Scientist: The target is the urease accessory protein UreF from Bacillota.

Target sequence: MIKQSTLVGLRLMQLADSAFPSGGFTQSFGLETFIQGGDIKTQQELAQFMQTFLYFTWRPTDLLAVKLAWNATKQSDLKHLYLLDRRLNAMKLPSESREGSVKMGRRLRQLLGEIDTTYQSEVNFPFGHQAIIWGHYGAGAGIELALLLTAFAHMSTASLIANGVRAIPLGQTSGQQVLALLQPLLDTCIQWATTADDKDWGGSAPAFDWAGMAHERLYSRIFMS

Starting binder: MDGKFLEFFFKQYVKRFKKYLKTYKKKKRKGKKKEAEEILDILELFLWQIEKMFKYMANMGDFSDEALEEFEEVLSDDVVKKYFLN

Computed backbone of the complex, before any changes:
Amino acid sequence: MIKQSTLVGLRLMQLADSAFPSGGFTQSFGLETFIQGGDIKTQQELAQFMQTFLYFTWRPTDLLAVKLAWNATKQSDLKHLYLLDRRLNAMKLPSESREGSVKMGRRLRQLLGEIDTTYQSEVNFPFGHQAIIWGHYGAGAGIELALLLTAFAHMSTASLIANGVRAIPLGQTSGQQVLALLQPLLDTCIQWATTADDKDWGGSAPAFDWAGMAHERLYSRIFMS
Amino acid sequence: MDGKFLEFFFKQYVKRFKKYLKTYKKKKRKGKKKEAEEILDILELFLWQIEKMFKYMANMGDFSDEALEEFEEVLSDDVVKKYFLN
Repeated sequence: MIKQSTLVGLRLMQLADSAFPSGGFTQSFGLETFIQGGDIKTQQELAQFMQTFLYFTWRPTDLLAVKLAWNATKQSDLKHLYLLDRRLNAMKLPSESREGSVKMGRRLRQLLGEIDTTYQSEVNFPFGHQAIIWGHYGAGAGIELALLLTAFAHMSTASLIANGVRAIPLGQTSGQQVLALLQPLLDTCIQWATTADDKDWGGSAPAFDWAGMAHERLYSRIFMS
Repeated sequence: MDGKFLEFFFKQYVKRFKKYLKTYKKKKRKGKKKEAEEILDILELFLWQIEKMFKYMANMGDFSDEALEEFEEVLSDDVVKKYFLN
């Protein structure tokens, strides 16, 4: 196994920072609607939204797609890579999120073409969703899967938290506290994704970690009533 | 985790599922079998997501009458019964 260098970490941080001046709430995933409707006013409510979004929506689609695209690229299976792009396009919600994901993928491809001469830019993705490009590049660049998923997870989470911090609004410290609170969940999602396969697409077996949390909440309700 | 956020995402998946379901039925009616089969694969992915989200809401006892009605409508569809329920 090739040992990951600090250069890989620097590259991933560069890609996470520079590829994504967000399009405002184009990739808000409903966050803007809840803030404007008064349902998200506090740090705790932002964290609850993020937990729900990451576990039930982002994990079984975008995060899984990064892993599956990484694996398909490692196997030189271009046909499967295109299938994954089409499946992700079908599963992304809401429709504004789909367009934003494709735009971010296009920006990522352009940046990679400018900074990495080994990047294979001639692949004709059906849509070129960000998660698919991230997985494809990572595999081609020899990046270890866990590190690639970690960088993607941080980028996705930090970007959406920053939108929430600006829109609610909250202080910068509150945003960092939300991010820190979410990191154990992100670790769980990443570990799940490293062993997931095509059968897990679209939200398989979410229950092992959330069943414990759900059981705890059900227990609390029973004893509180 | 807040039940209103989960129900919001659940309803978005149901809405998208219904759109693909209409497209499947249209392609099937027009004899475009290959295209219809491709949509059938997408429908299955949505059903996995919809079922798991609703089961989680049900285990928590935290869902609206509207969410239950939407879930029951999905499960009662003839295409769903034919290909995905046993």

Colleague: All structures here, and every shift in binding, are computed predictions that no measurement has confirmed.

Scientist: What does M1->S + F9->N + W48->L do to the binder?

Colleague: Predicted affinity falls sharply, and the model cannot place the binder reliably. Binder M1 had rested on target Q51, Y55 and F56, and binder F9 on target F49, T52 and F53, while binder W48 only grazed the target. Putting small polar residues against those aromatic surfaces is the likely cost, though the changes cannot be separated.

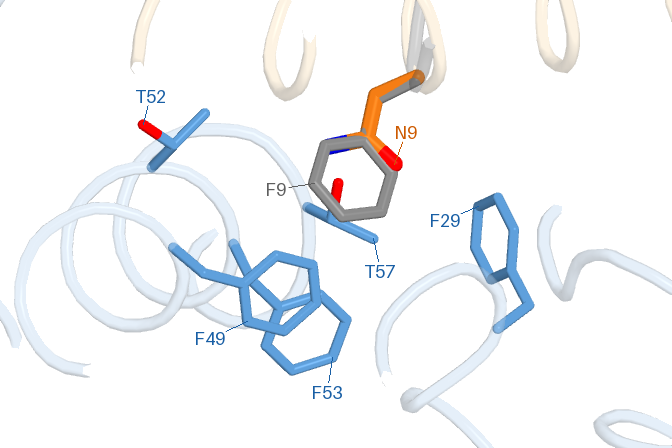
F9->N is shown by target F29, F49, T52, F53 and T57, with the old side chain gray, the new orange and target residues blue. The close-ups each come from a single predicted structure, whose polar contacts are dashed; the text goes by what most predictions agree on, which may be fewer bonds.

Scientist: And S76->N alone?

Colleague: Predicted binding is essentially unchanged. Neither side chain, on the binder's third helix, keeps contact with the target. The starting design remains the current lead.

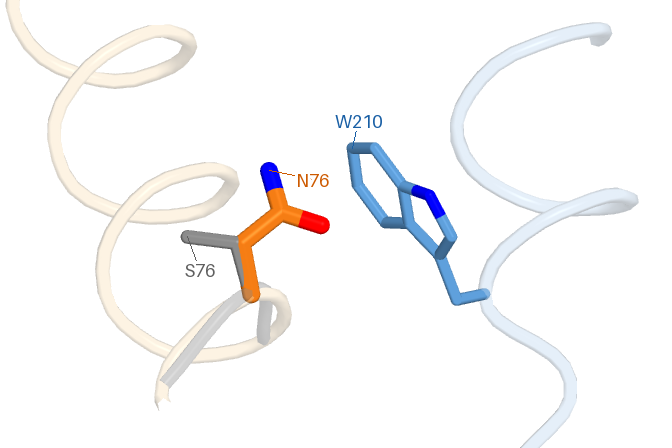
S76->N is shown with target W210, the old binder overlaid on the new pose.

Scientist: How about D41->G + K52->L, in the second helix?

Colleague: The candidate scores about level with the current lead and is not kept. Binder position 41 has no lasting target contact either way. Binder L52 retains the lysine's contact with target G203 and adds target F56. Glycine tends to destabilize helices and might offset a gain, but that is conjecture.

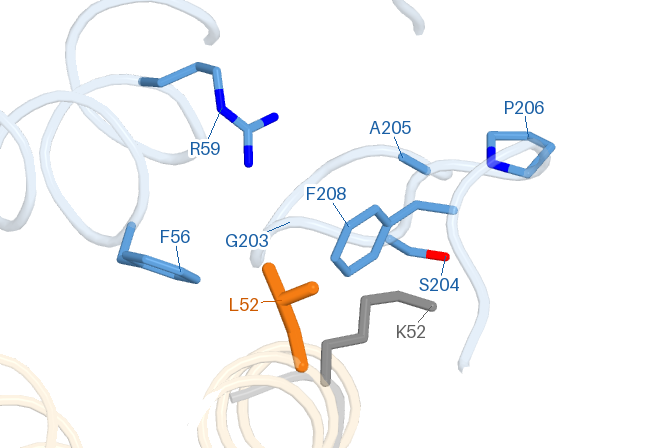
K52->L is shown with target F56, R59 and G203 to P206.

Scientist: What happens with I42->F?

Colleague: It is predicted to bind much more weakly. Binder I42 lies against target A90, and phenylalanine touches both A90 and target R87. The added contact doesn't explain the loss; perhaps the ring is too bulky to let the helix seat well.

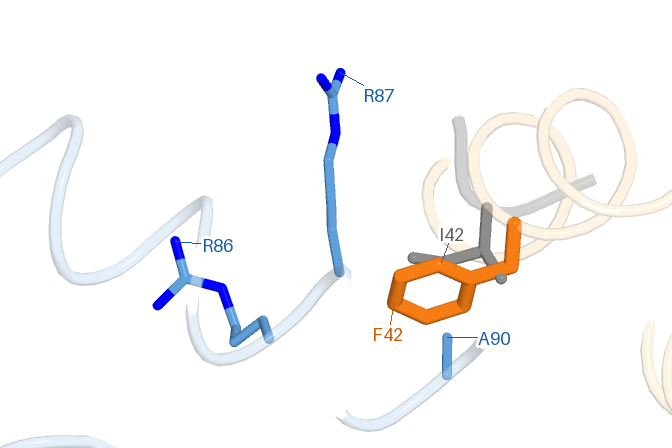
I42->F is shown beside target R86, R87 and A90.

Scientist: Suppose it is combined, as I42->F + Q49->L + K52->L?

Colleague: Predicted affinity again decreases steeply, now without a dependable binding arrangement. Binder Q49 had hydrogen-bonded to the backbone of target F56, which a leucine side chain cannot do. But I42->F alone already brings a large drop, so this says little about the other changes.

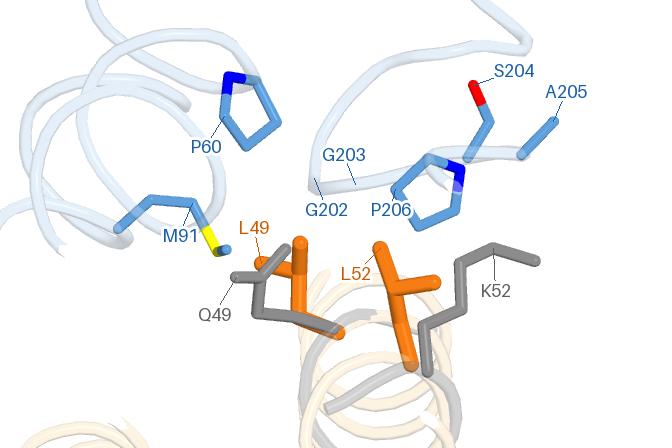
Q49->L + K52->L is overlaid on the earlier pose, near target P60, M91 and G202 to P206.

Scientist: What about D2->N + W48->K + S76->N?

Colleague: That is predicted to boost binding, and it becomes the current lead. Binder D2 only brushed target Q48 and T52, whereas N2 hydrogen-bonds to Q48 and, through its backbone, to T52. Binder W48 skimmed the target loop, while K48 hydrogen-bonds to the backbone of target K199 and lies against G202. Binder K4 also gains contact with target F34. Since S76->N was neutral alone, the new hydrogen bonds at positions 2 and 48 are the likelier cause, though neither change is isolated.

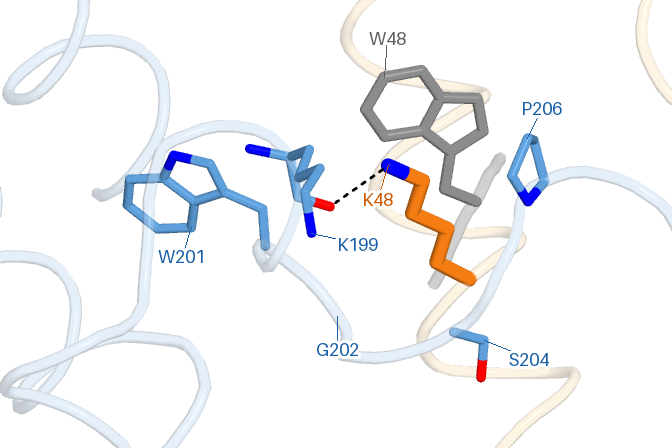
W48->K is shown with target K199, W201, G202, S204 and P206.

Scientist: From there, F5->R + F9->W + N76->H?

Colleague: It scores far below the current lead, and its placement is uncertain. Binder F5 had nestled among target F34, I40, Q48, F49 and T52, and binder F9 among target F29, F49, T52 and F53. Arginine would put a charge into a largely oily patch, and tryptophan may crowd it. Binder position 76 had no steady contact to lose.

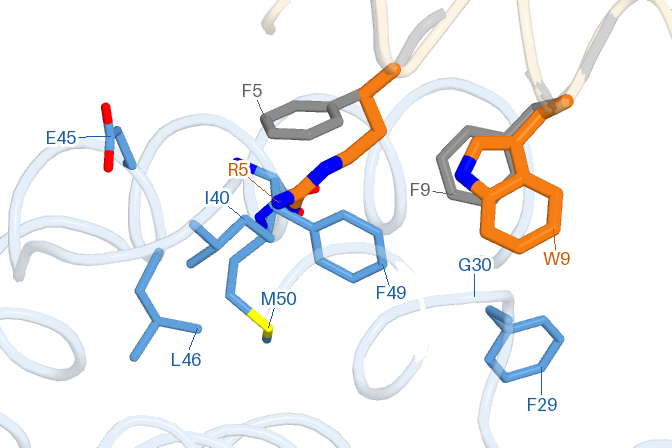
F5->R + F9->W is overlaid on the earlier pose, near target F29, G30, I40 and F49.

Scientist: And K52->L by itself?

Colleague: Predicted affinity rises, making this the current lead. In the previous lead, binder K52 sits near target R59, positive against positive. Leucine removes that pairing and settles on the ring of target F56, and both effects plausibly help. The earlier neutral result came with D41->G and a lead whose lysine showed no such repulsion, so either difference could matter.

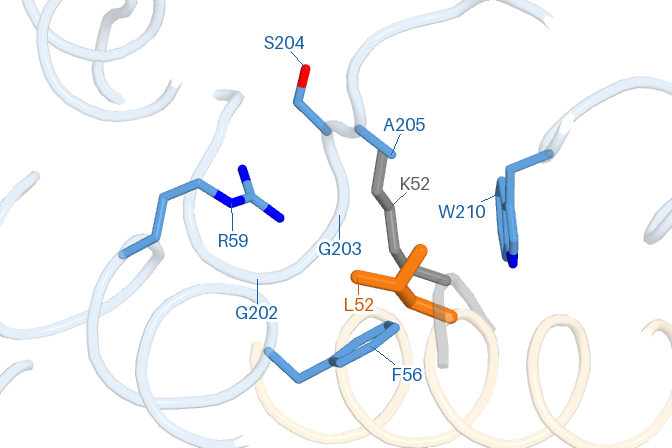
K52->L is shown with target F56, R59, G202 to A205 and W210.

Scientist: What comes of Q12->G + L75->M?

Colleague: Predicted binding holds about steady, so the current lead stays. Binder Q12 touched target L93, which glycine scarcely reaches, while binder F8 picks up target F29. Binder position 75 makes no regular contact before or after. The glutamine seems dispensable here.

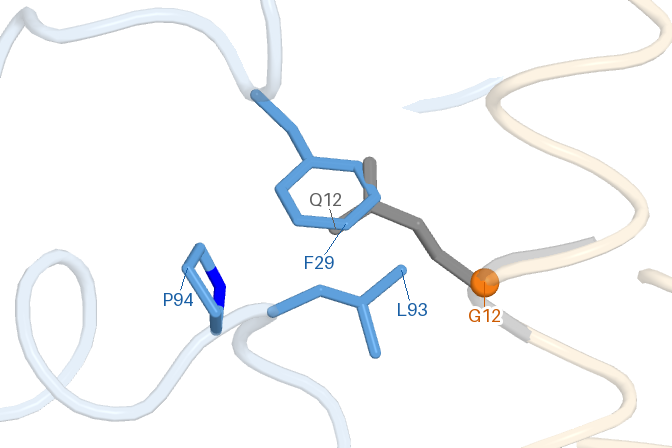
Q12->G is shown by target F29, L93 and P94.

Scientist: How does F5->H + I42->K fare?

Colleague: Predicted affinity drops a long way, and no trustworthy complex emerges. Histidine is more polar than the binder phenylalanine that lay among target F34, I40 and F49. Lysine brings a charge to where binder I42 met the small, nonpolar target A90. Either could be responsible.

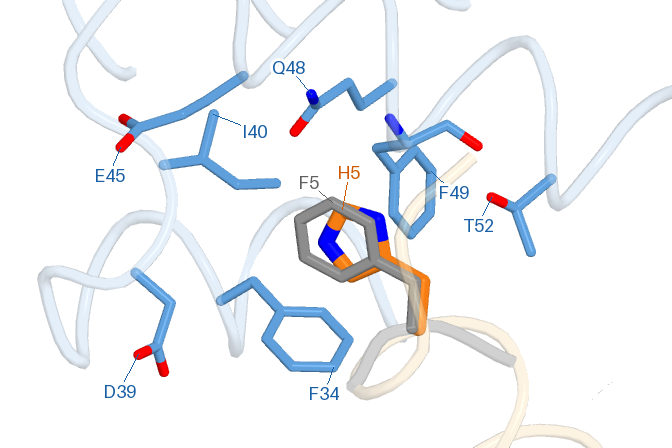
F5->H is overlaid on the earlier pose, among target F34, I40, Q48, F49 and T52.

Scientist: What about K4->E + G61->A?

Colleague: The pair is predicted to diminish binding. Binder K4 forms a salt bridge with target D39. Glutamate still touches target F34 but sets a negative charge beside that aspartate. Attraction turned to repulsion is the probable reason, although the change at binder position 61, a loop residue without steady target contact, could affect the fold.

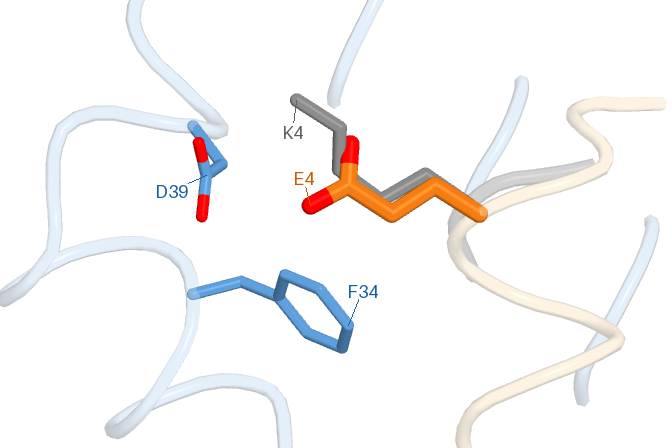
K4->E is shown with target F34 and D39.

Scientist: And K11->L + E72->K?

Colleague: This candidate is predicted to bind more tightly and takes over as the current lead. Neither binder position holds a steady target contact, before or after, so the contacts don't explain the gain. An effect on the binder's own helices is possible, but neither change can be credited separately.

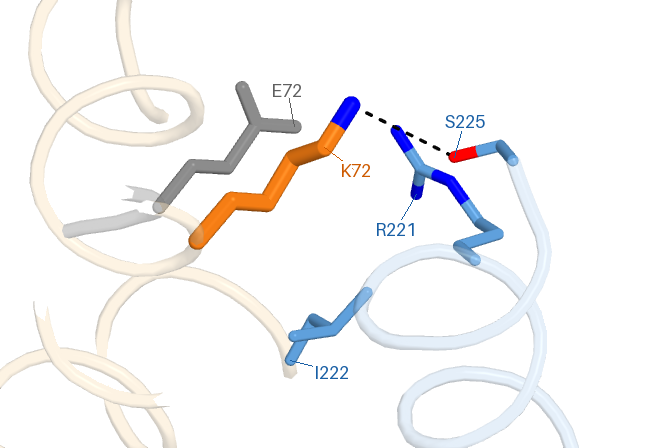
E72->K is shown with target R221, I222 and S225.

Scientist: What does L6->V + F8->A + Y13->H give?

Colleague: A large decrease in predicted affinity. Binder V6 still meets target T52 and F56, but A8 keeps only target F34, losing F29 and G30. Binder H13 keeps target L93 and also loses F29. Elsewhere, binder N2 loses its backbone bond to target T52, and contacts slip between binder K4 and target F34 and between binder F9 and target T57. New hydrogen bonds from binder K4 and Y20 to the target backbone apparently don't compensate. Shrinking these side chains probably loosens the first helix's fit around target F29.

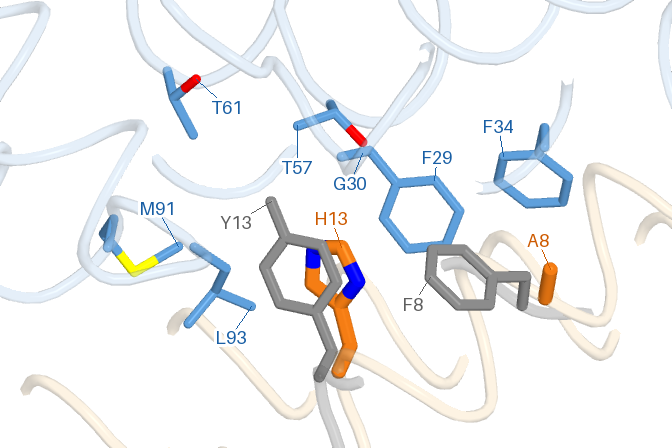
F8->A + Y13->H is shown near target F29, G30, F34 and L93.

Scientist: How about R16->K + F46->E + F54->M?

Colleague: It scores below the current lead. Some contacts look favorable: binder R16 lay on target L93, near the like-charged R98, whereas K16 hydrogen-bonds to the backbone of target A90 and K92. Binder M54 newly reaches target L218. However, binder F46 had covered target A90 and M91, which glutamate hardly touches, and binder K48 loses its packing on target G202. I suspect the lost hydrophobic cover outweighs the additions.

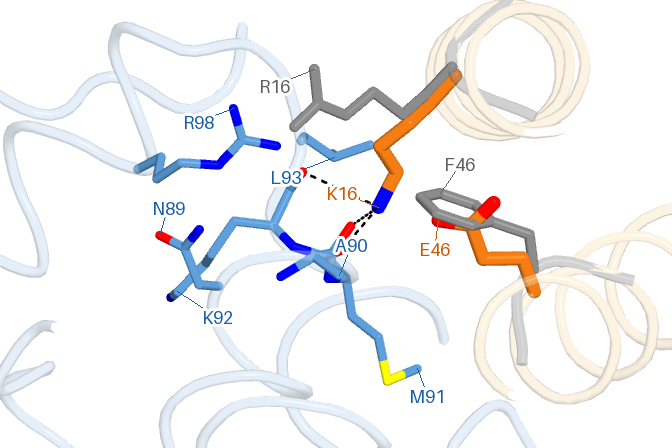
R16->K + F46->E is shown with target N89 to L93 and R98.

Scientist: And M1->T + Y13->I + R16->I?

Colleague: Binding is predicted to be far weaker. Binder M1 lay across target Q51, Y55 and F56, with a backbone hydrogen bond to Q51; threonine merely grazes target Q48. Binder N2 loses its hydrogen bonds too. Binder I13 gives up target F29 and only just reaches L93, while I16 stays on L93 without the charge near target R98. The loosened N-terminus and the missing tyrosine ring are both plausible causes.

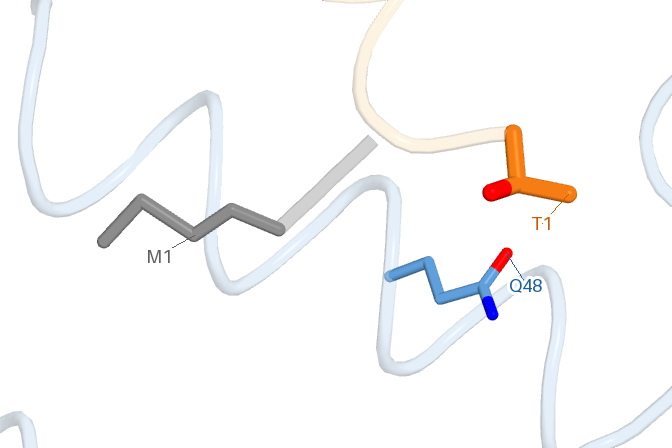
M1->T is shown with target Q48, the old binder overlaid on the new pose.

Scientist: What does L68->W do?

Colleague: Predicted affinity barely moves, and the change is not kept. Binder L68, on the third helix, had no stable target contact, while tryptophan reaches target A214 and R217. Extra contact here brings no evident benefit.

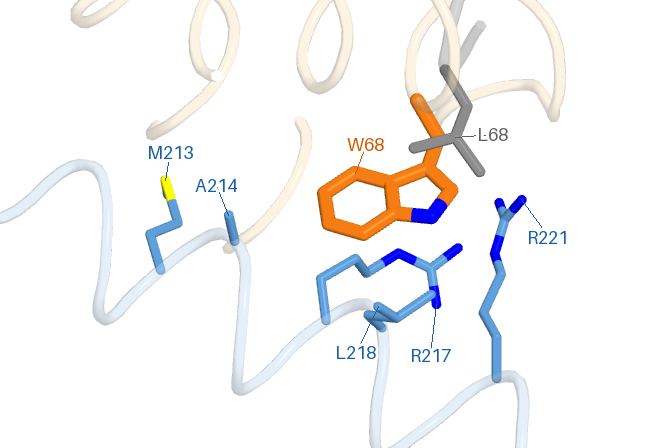
L68->W is shown with target M213, A214, R217, L218 and R221.

Scientist: Which design comes out best overall?

Colleague: The one carrying D2->N + K11->L + W48->K + K52->L + E72->K + S76->N. It scores far above the start, with a confidently modelled interface.

Its sequence is: MNGKFLEFFFLQYVKRFKKYLKTYKKKKRKGKKKEAEEILDILELFLKQIELMFKYMANMGDFSDEALEEFKEVLNDDVVKKYFLN

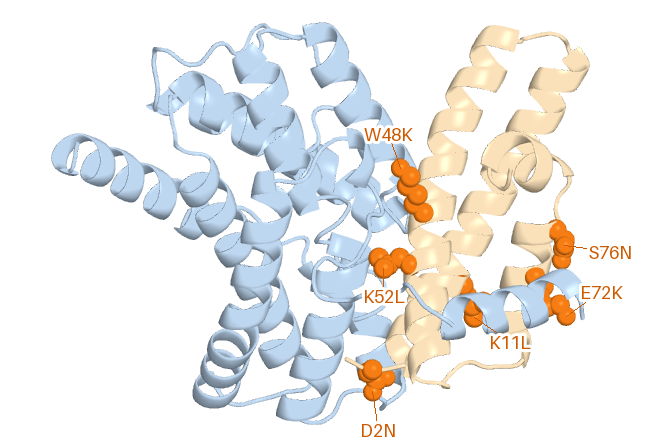
The whole final complex is shown, target pale blue and binder pale orange, with side chains that differ from the start as orange spheres.

Scientist: So what does this target want from a binder?

Colleague: The predictions favor hydrophobic coverage from the first two helices. Binder F5, F8, F9 and Y13 set aromatic rings against the surface formed by target F29, F34, F49 and F53. Binder M1, L6, L52, M53 and Y56 gather around target F56, while binder I42 and F46 cover target A90, with F46 also on M91.

Around those patches, they favor matched polar partners: a positive residue at binder position 4 for target D39, asparagine at 2 for target Q48 and T52, and lysine at 48 for the backbone of target K199. Binder L11 and K72 are favored as a pair, for reasons unknown.

They disfavor phenylalanine at binder position 42 and, it appears, like charges beside target D39 or R59. Candidates that shrink the main hydrophobic side chains or make them polar also fare poorly, though those changes always come in groups, so each position's share is uncertain.